# A minibinder against a RimJ/RimL family N-acetyltransferase

A tryptophan on a target helix, with a second tryptophan one turn away, was the landmark of this binding site. The target was a RimJ/RimL family protein N-acetyltransferase from Lachnospiraceae, and the binder a 63-residue miniprotein. All structures and binding changes described here came from computational prediction, and none was measured in a laboratory.

Target sequence: MLIETDRLIIRDIALTDGETFIHMASDGSLNDIGFDKDSSSWMDDWIIEAQNLAREDNPRKSYLAYVIEDKRTGSTIGSVGCSYYEDLQKVGITYFIGADFRNNGYASEATKAYISYFFEHYDENEIIATIREDNVPSWKTIESVGFSFTEKKMYKDLNDANEELYRFYLAQRNQQI

Starting binder sequence: MSSFFIKTIIKMIERYGDNSRFQANFSNKRLAEILVEELEKRGFKPTLIKKDNGSYKLIVTKK

Predicted structure:
């Protein structure tokens, strides 16, 4: 994987990224994606599995995750990729940006580039986004990339303890994004 | 947003746990409890131990 944007590189995750992920998680800001201060006990194993899944390169088989790197500094600033929602039978986009790098348009820039790659590289006609209603910055990012709102409903993602109100979004192949 | 982290952890355990005991620590109680529930659904036998420092140790053996 190698995608370049104006400011970013999207690339395969390496074991050396683990230290940066642990540092980002240290203030609790990545708890919702499951990284915390104890992640050092399993981070290398997680990266090795992410590398295995990237080699399989099948968007309908669990997930695919890649690093977002700042082109100027070489710093790892987050992750972008996709995950398969077995219950919805849909592939959905996933991303996070480390708290120190938010509000710079990086999520929009990375997501837009990854979606272009996704439709060029896979025989897929669509990709969804699922975002909690109360996560306003996140669904505003997804709208700014050009995803179309489809519905709002109660839904339980794997990270959720209970059903929450979610916004569902769709991007289609042949749609100009 | 997608819950790819839990999917990754489950895949790790599926690849690893058939032949050995998997162990990991978590600070996030909610996440550790969700992993227990999802692993039980998949036929694994997870054990969650609260440590003295407030962290949680997940131990998973063969299903």
């Amino acid at each position: 994987m190698l995608i370049e944007t104006d400011r970013l590189i999207i690339r395969d995750i390496a074991l050396t990224d683990g230290e940066t992920f642990i540092h980002m998680a240290s203030d609790g800001s990545l708890n919702d994606i499951g990284f915390d201060k104890d992640s050092s006990s399993w981070m290398d194993d997680w990266i090795i599995e992410a590398q295995n899944l990237a080699r399989e390169d099948n968007p309908r088989k669990s997930y695919l995750a890649y690093v977002i790197e700042d082109k100027r500094t070489g710093s790892t600033i987050g992750s972008v990729g996709c995950s398969y929602y077995e219950d919805l039978q849909k592939v959905g986009i996933t991303y996070f940006i480390g708290a120190d790098f938010r509000n710079n348009g990086y999520a929009s820039e990375a997501t837009k580039a990854y979606i272009s790659y996704f439709f060029e590289h896979y025989d897929e006609n669509e990709i969804i986004a699922t975002i909690r209603e109360d996560n306003v910055p996140s669904w505003k990012t997804i709208e700014s990339v050009g995803f179309s709102f489809t519905e709002k409903k109660m839904y339980k993602d794997l990270n959720d303890a209970n059903e929450e109100l979610y916004r569902f979004y769709l991007a289609q192949r042949n749609q100009q994004i | 947003m997608s819950s790819f982290f839990i999917k990754t952890i489950i895949k790790m355990i599926e690849r690893y746990g058939d032949n050995s005991r998997f162990q990991a620590n978590f600070s996030n109680k909610r996440l550790a409890e969700i992993l227990v529930e999802e692993l039980e659904k998949r036929g694994f036998k997870p054990t969650l131990i609260k440590k003295d420092n407030g962290s949680y140790k997940l131990i998973v053996t063969k299903k």

The binder's first helix lay against that landmark, target Trp46, and its neighbor Trp42, and reached the strands bearing Tyr63 and Thr94. The binder's first strand and the loop after it followed target residues 36 to 42, while its second helix met Leu158 and Asn159. Each mutant was made from, and compared with, the best design so far, called the template. All substitutions were in the binder.

## The acidic loops and the Trp42 edge

Ser3Lys, near the start of the first helix, left predicted affinity about the same. The serine had hydrogen-bonded to target Asp157 and packed against Leu158 and Asn159. Lysine lay along all three and formed a salt bridge with Asp160, but gave up the hydrogen bond. One polar interaction apparently paid for the other, and the serine stayed.

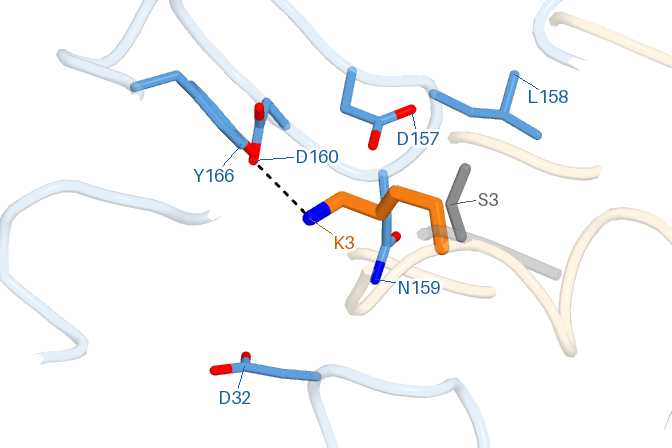
Ser3Lys beside target Asp157, Leu158, Asn159 and Asp160, with the old side chain in gray, the new one in orange and target residues in blue. The close-ups each come from a single predicted structure, whose polar contacts are dashed; some don't hold up in repeat predictions, and the text doesn't count them.

Phe26Tyr, in the first strand, was predicted to impair binding. Phenylalanine had rested on target Trp42, whereas the mutant could not be placed reliably on the target. The added hydroxyl may have been hard to accommodate there, though no contacts were available to test that idea.

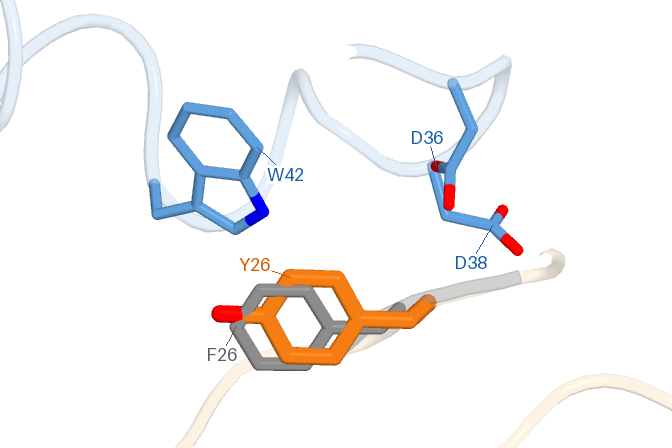
Phe26Tyr near target Asp36, Asp38 and Trp42.

With Asn28Ser and Ser55Asn together, predicted affinity decreased. In the template, loop residue Asn28 had hydrogen-bonded to the backbone of target Asn31 and, through its own backbone, to Asp36. Ser55, in the third strand, had bonded to Asp38. Changing the reach of these polar side chains could have disturbed that network, but the modelled complex was uncertain and neither substitution could be singled out.

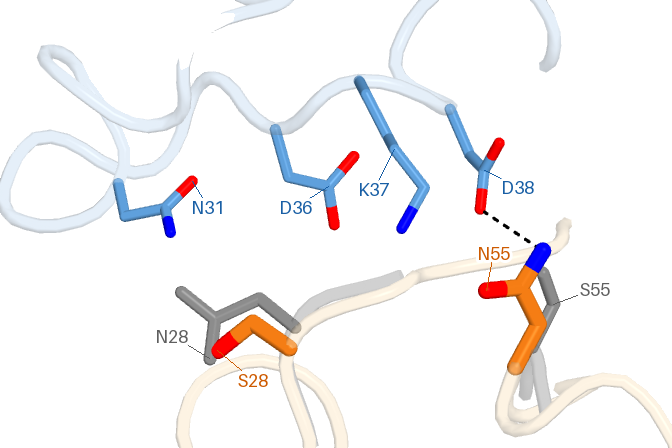
Asn28Ser and Ser55Asn with target Asn31, Asp36, Lys37 and Asp38.

Combining Ile9Phe in the first helix with Phe26Met made little difference to predicted binding. Phe9 packed on target Trp42 as isoleucine had, while Met26 left that ring and only grazed Asp36 and Asp38. Binder Ser3 also lost its bond to Asp157. The contact between position 26 and Trp42 thus seemed dispensable, at least with an aromatic ring at position 9. Neither substitution was kept.

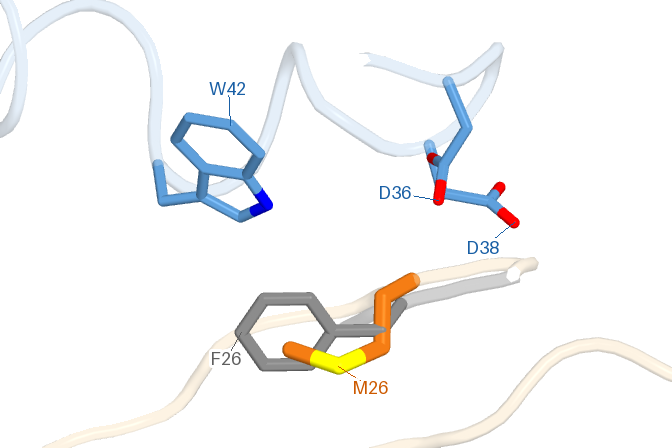
Phe26Met near target Asp36, Asp38 and Trp42.

## The second helix beside Leu158

Glu38Lys made the binder less likely to bind, by the model. Glutamate had packed against target Leu158, and no dependable arrangement emerged for the mutant. Lysine might have been expected to suit a loop containing Asp157 and Asp160, so the lone leucine contact did not explain the result.

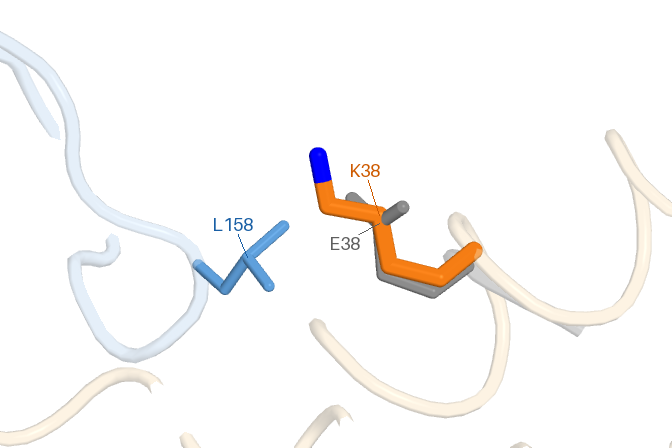
Glu38Lys beside target Leu158.

Next door, Glu37Asp had no appreciable effect on predicted affinity. Neither residue made a persistent contact with the target, so shortening the side chain while keeping its charge presumably altered little at the interface. The template was unchanged.

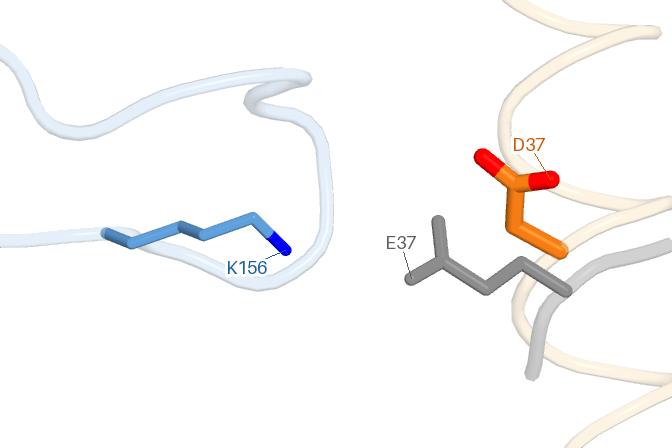
Glu37Asp with target Lys156 nearby.

## The face of the tryptophan helix

Thr8Met, in the middle of the first helix, was predicted neither to stabilize nor to destabilize the complex. Threonine had touched target Trp46, Glu49 and Tyr63. Methionine retained the two aromatic partners and reached Ala50 and Ala65, but left Glu49. A longer, flexible nonpolar chain evidently fitted without offering a net advantage, and it was not adopted.

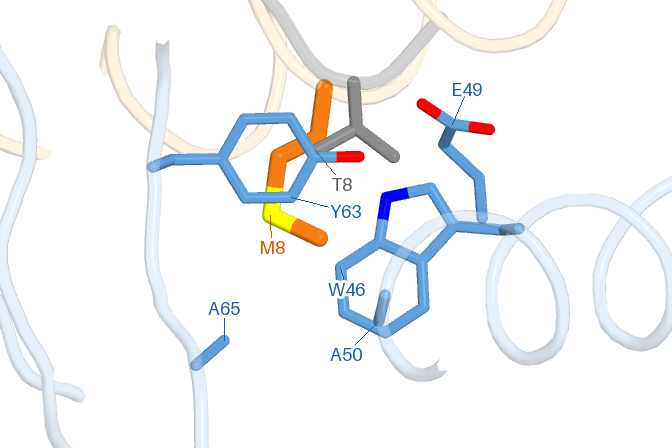
Thr8Met among target Trp46, Glu49, Ala50, Tyr63 and Ala65.

Pairing Ser3Lys with Asn25Tyr lowered predicted affinity. Asn25, in the first strand, had packed against target Asp38 and Ser41, with its backbone hydrogen-bonded to Ser41 and Trp42. The mutant's position on the target was unresolved. Since Ser3Lys alone had been neutral, suspicion fell on the tyrosine, whose ring may have been too bulky for so close an approach.

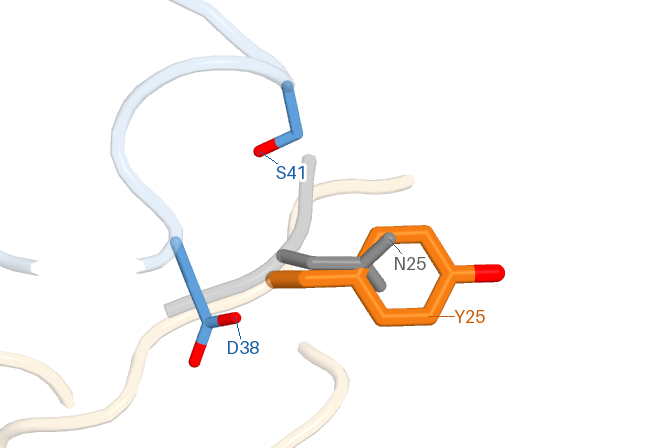
Asn25Tyr beside target Asp38 and Ser41.

Thr8Ile was predicted to improve binding. Isoleucine preserved threonine's contacts with target Trp46, Glu49 and Tyr63 and added Ala50 and Leu53. Both residues branch at the beta carbon, but isoleucine lacks the hydroxyl and extends farther. It probably filled this largely nonpolar pocket more snugly than either threonine or the unbranched methionine. This mutant became the template.

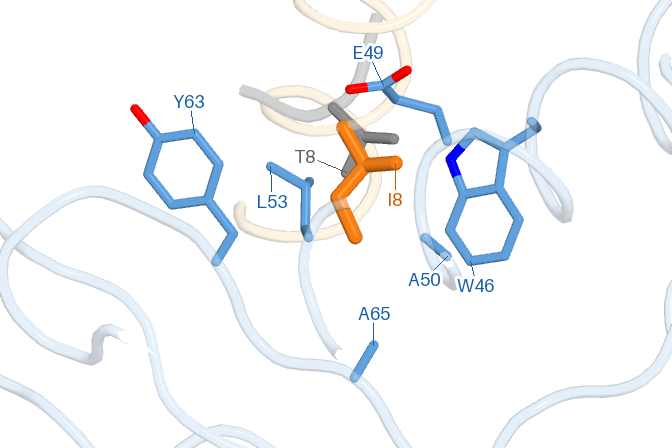
Thr8Ile among target Trp46, Glu49, Ala50, Leu53 and Tyr63.

One turn along the helix, Met12Thr caused a large decrease in predicted affinity. Methionine had stretched across target Trp42, Asp45, Trp46 and Glu49, whereas threonine reached only Asp45. Binder Phe5 also lost its backbone hydrogen bond to Trp46. A long nonpolar side chain was apparently needed to cover both tryptophans and keep the helix seated.

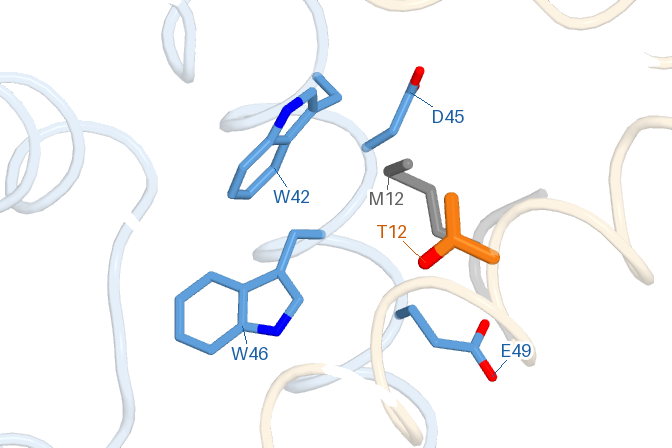
Met12Thr facing target Trp42, Asp45, Trp46 and Glu49.

Ile8Trp was predicted to destabilize the complex severely. Isoleucine had nestled among target Trp46, Glu49, Ala50, Leu53 and Tyr63, but the tryptophan mutant had no trustworthy bound structure. A pocket that accepted methionine and favored isoleucine most likely lacked room for a rigid double ring.

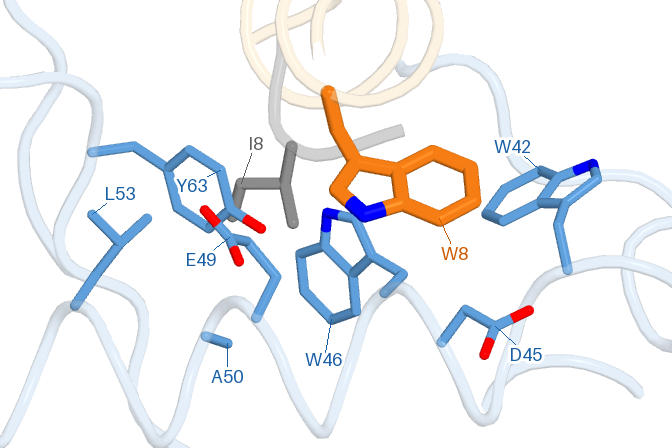
Ile8Trp with target Trp46, Glu49, Ala50, Leu53 and Tyr63.

Tyr16Phe, farther along the first helix, left the modelled affinity essentially unchanged. Both rings packed against target Asp45, suggesting that the hydroxyl contributed little. Elsewhere, binder Ser2 gained a hydrogen bond to Asn159 and binder Arg15 lost its packing on Glu49. Tyrosine was retained.

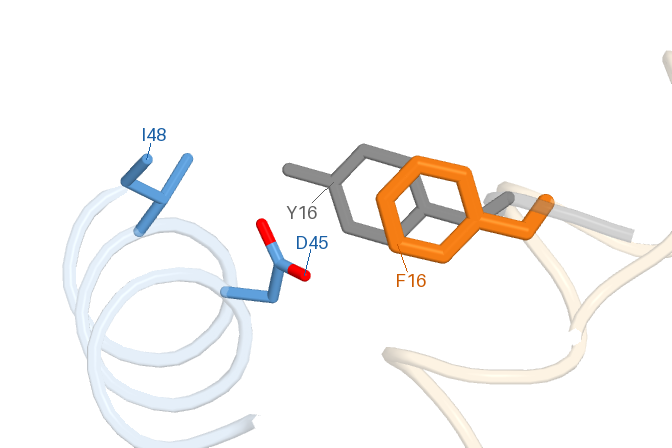
Tyr16Phe near target Asp45 and Ile48.

The double substitution Ile8Val and Ala24Leu was predicted to weaken binding. Valine touched the same target residues as isoleucine, and Leu24, in the first strand, met Trp42 as alanine had. Packing was lost elsewhere, including that of binder Lys7 on Tyr63 and Ile9 on Gly34, although binder Arg15 gained a salt bridge with Glu56. Valine may have underfilled the pocket, or leucine may have crowded Trp42, but the two effects could not be separated.

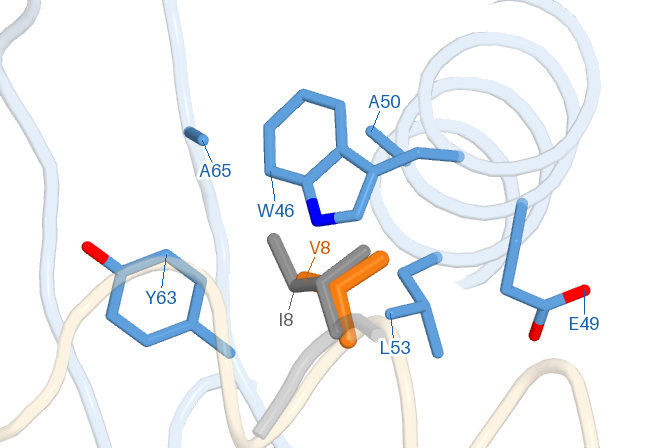
Ile8Val among target Trp46, Glu49, Ala50, Leu53 and Tyr63.

## The binder's amino terminus and the target's strands

Predicted affinity increased with Phe4Val, in the opening turn of the first helix. In the template, phenylalanine had packed on target Leu64, Ala65 and Thr94. Valine kept Thr94 and touched Tyr63 and Ser83 instead of the other two. The smaller side chain may have let the helix settle more comfortably against the strands, although the contacts alone did not establish why. Val4 was carried forward.

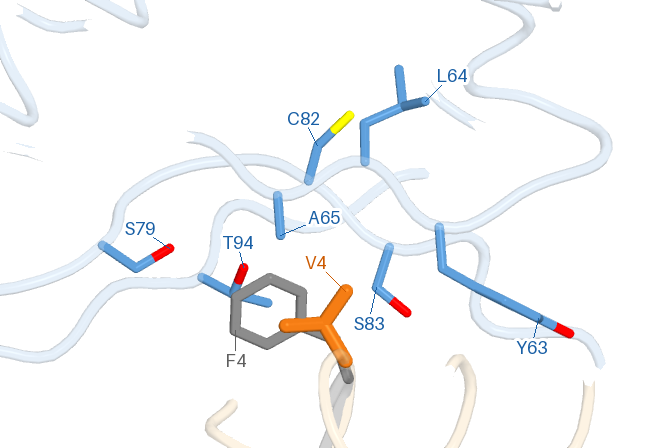
Phe4Val against target Tyr63, Leu64, Ala65, Ser83 and Thr94.

Ser2Tyr and Leu31Ile together were predicted to stabilize the complex. Ser2 had hydrogen-bonded to target Asn159, whereas tyrosine packed on Asp32 and Ile33 and bonded to Asn135, using both its ring and its polar character. In the second helix, Ile31 lay on Gly34 just as leucine had. The new contacts made tyrosine the more plausible contributor, but neither substitution was tested alone. Both entered the template.

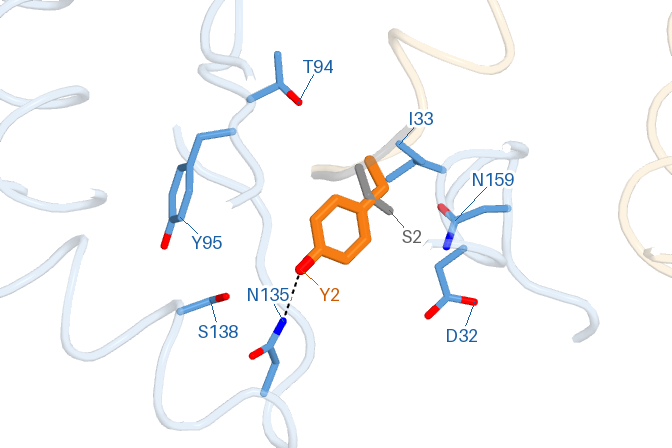
Ser2Tyr with target Asp32, Ile33, Asn135 and Asn159.

## Around target residues 31 to 38

Asn28Tyr left the binder about as likely to bind, by the model. Tyrosine lost the hydrogen bond to the backbone of target Asn31, but still packed on that residue and kept its own backbone bond to Asp36. Neighboring binder Ser27 traded a side-chain bond to Asp36 for bonds to Lys37 and Asp38. The loop seemed able to rearrange its polar contacts, so the asparagine side chain was not essential, though it stayed in the template.

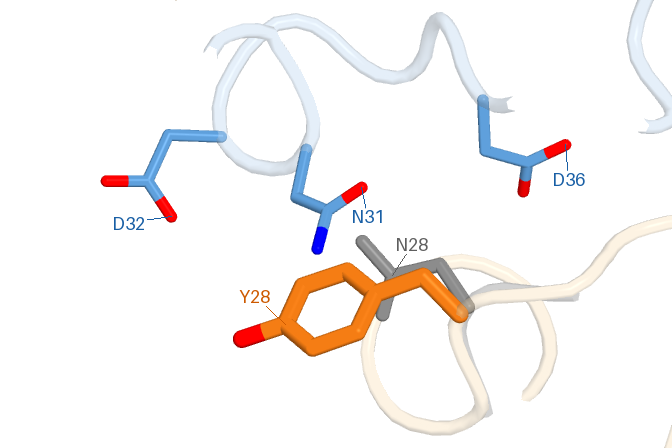
Asn28Tyr beside target Asn31, Asp32 and Asp36.

Phe5Ile, in the first helix, produced no clear shift in predicted binding. Isoleucine maintained the packing on target Ile33, Trp46 and Phe96 and the backbone hydrogen bond to Trp46, while exchanging Ser79 for Gly34 and Phe35. This hydrophobic cluster appeared to accept a branched aliphatic group as readily as a ring. Phenylalanine remained.

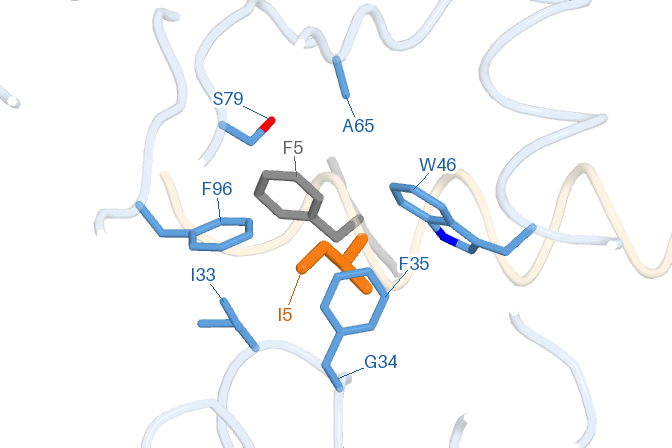
Phe5Ile among target Ile33, Gly34, Phe35, Trp46, Ser79 and Phe96.

## The binder's second strand

With Ile49Val, predicted affinity held steady. Neither side chain had lasting contact with the target, and both are beta-branched residues well suited to a strand. The substitution was not taken up.

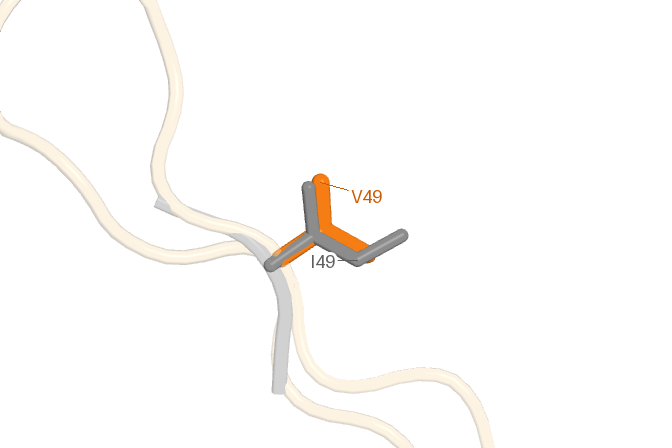
Ile49Val, with no target residue close enough to be drawn.

## What the site favored

The best design carried Ser2Tyr, Phe4Val, Thr8Ile and Leu31Ile. Its interface was modelled with confidence, and it was predicted to bind far better than the starting design.

Final binder sequence: MYSVFIKIIIKMIERYGDNSRFQANFSNKRIAEILVEELEKRGFKPTLIKKDNGSYKLIVTKK

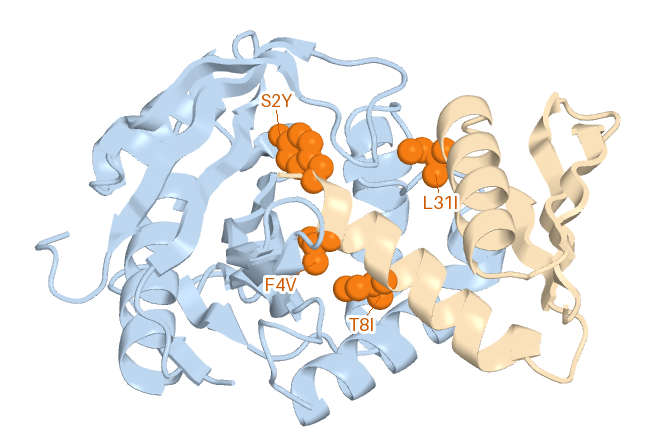
The whole final complex, with the target in pale blue, the binder in pale orange and the side chains that differ from the start as orange spheres.

The predictions favored a binder whose first helix presented nonpolar side chains of well-matched size. Position 8 did best with isoleucine in the pocket bounded by target Trp46, Ala50, Leu53 and Tyr63. Position 12 favored the reach of methionine across Trp42 and Trp46. Position 4 preferred compact valine to phenylalanine against the strands, while position 5 accepted either phenylalanine or isoleucine beside Ile33 and Phe96. Tyrosine at position 2, spanning Ile33 and Asn135, was favored in combination with isoleucine at 31.

Around this core, the best design kept hydrogen bonds from binder Ser3 to Asp157, from Lys7 to Ser83, and from residues 25, 27, 28 and 55 to the target's stretch from Asn31 to Trp42. Salt bridges joined binder Arg15 to Glu49 and binder Arg30 to Asp32. Extra positive charge brought no predicted benefit at either position tried, despite the acidic surroundings.

The predictions argued most strongly against tryptophan at position 8 and threonine at 12. They also disfavored tyrosine at 26, lysine at 38 and probably tyrosine at 25, along with the pairs Asn28Ser with Ser55Asn and Ile8Val with Ala24Leu.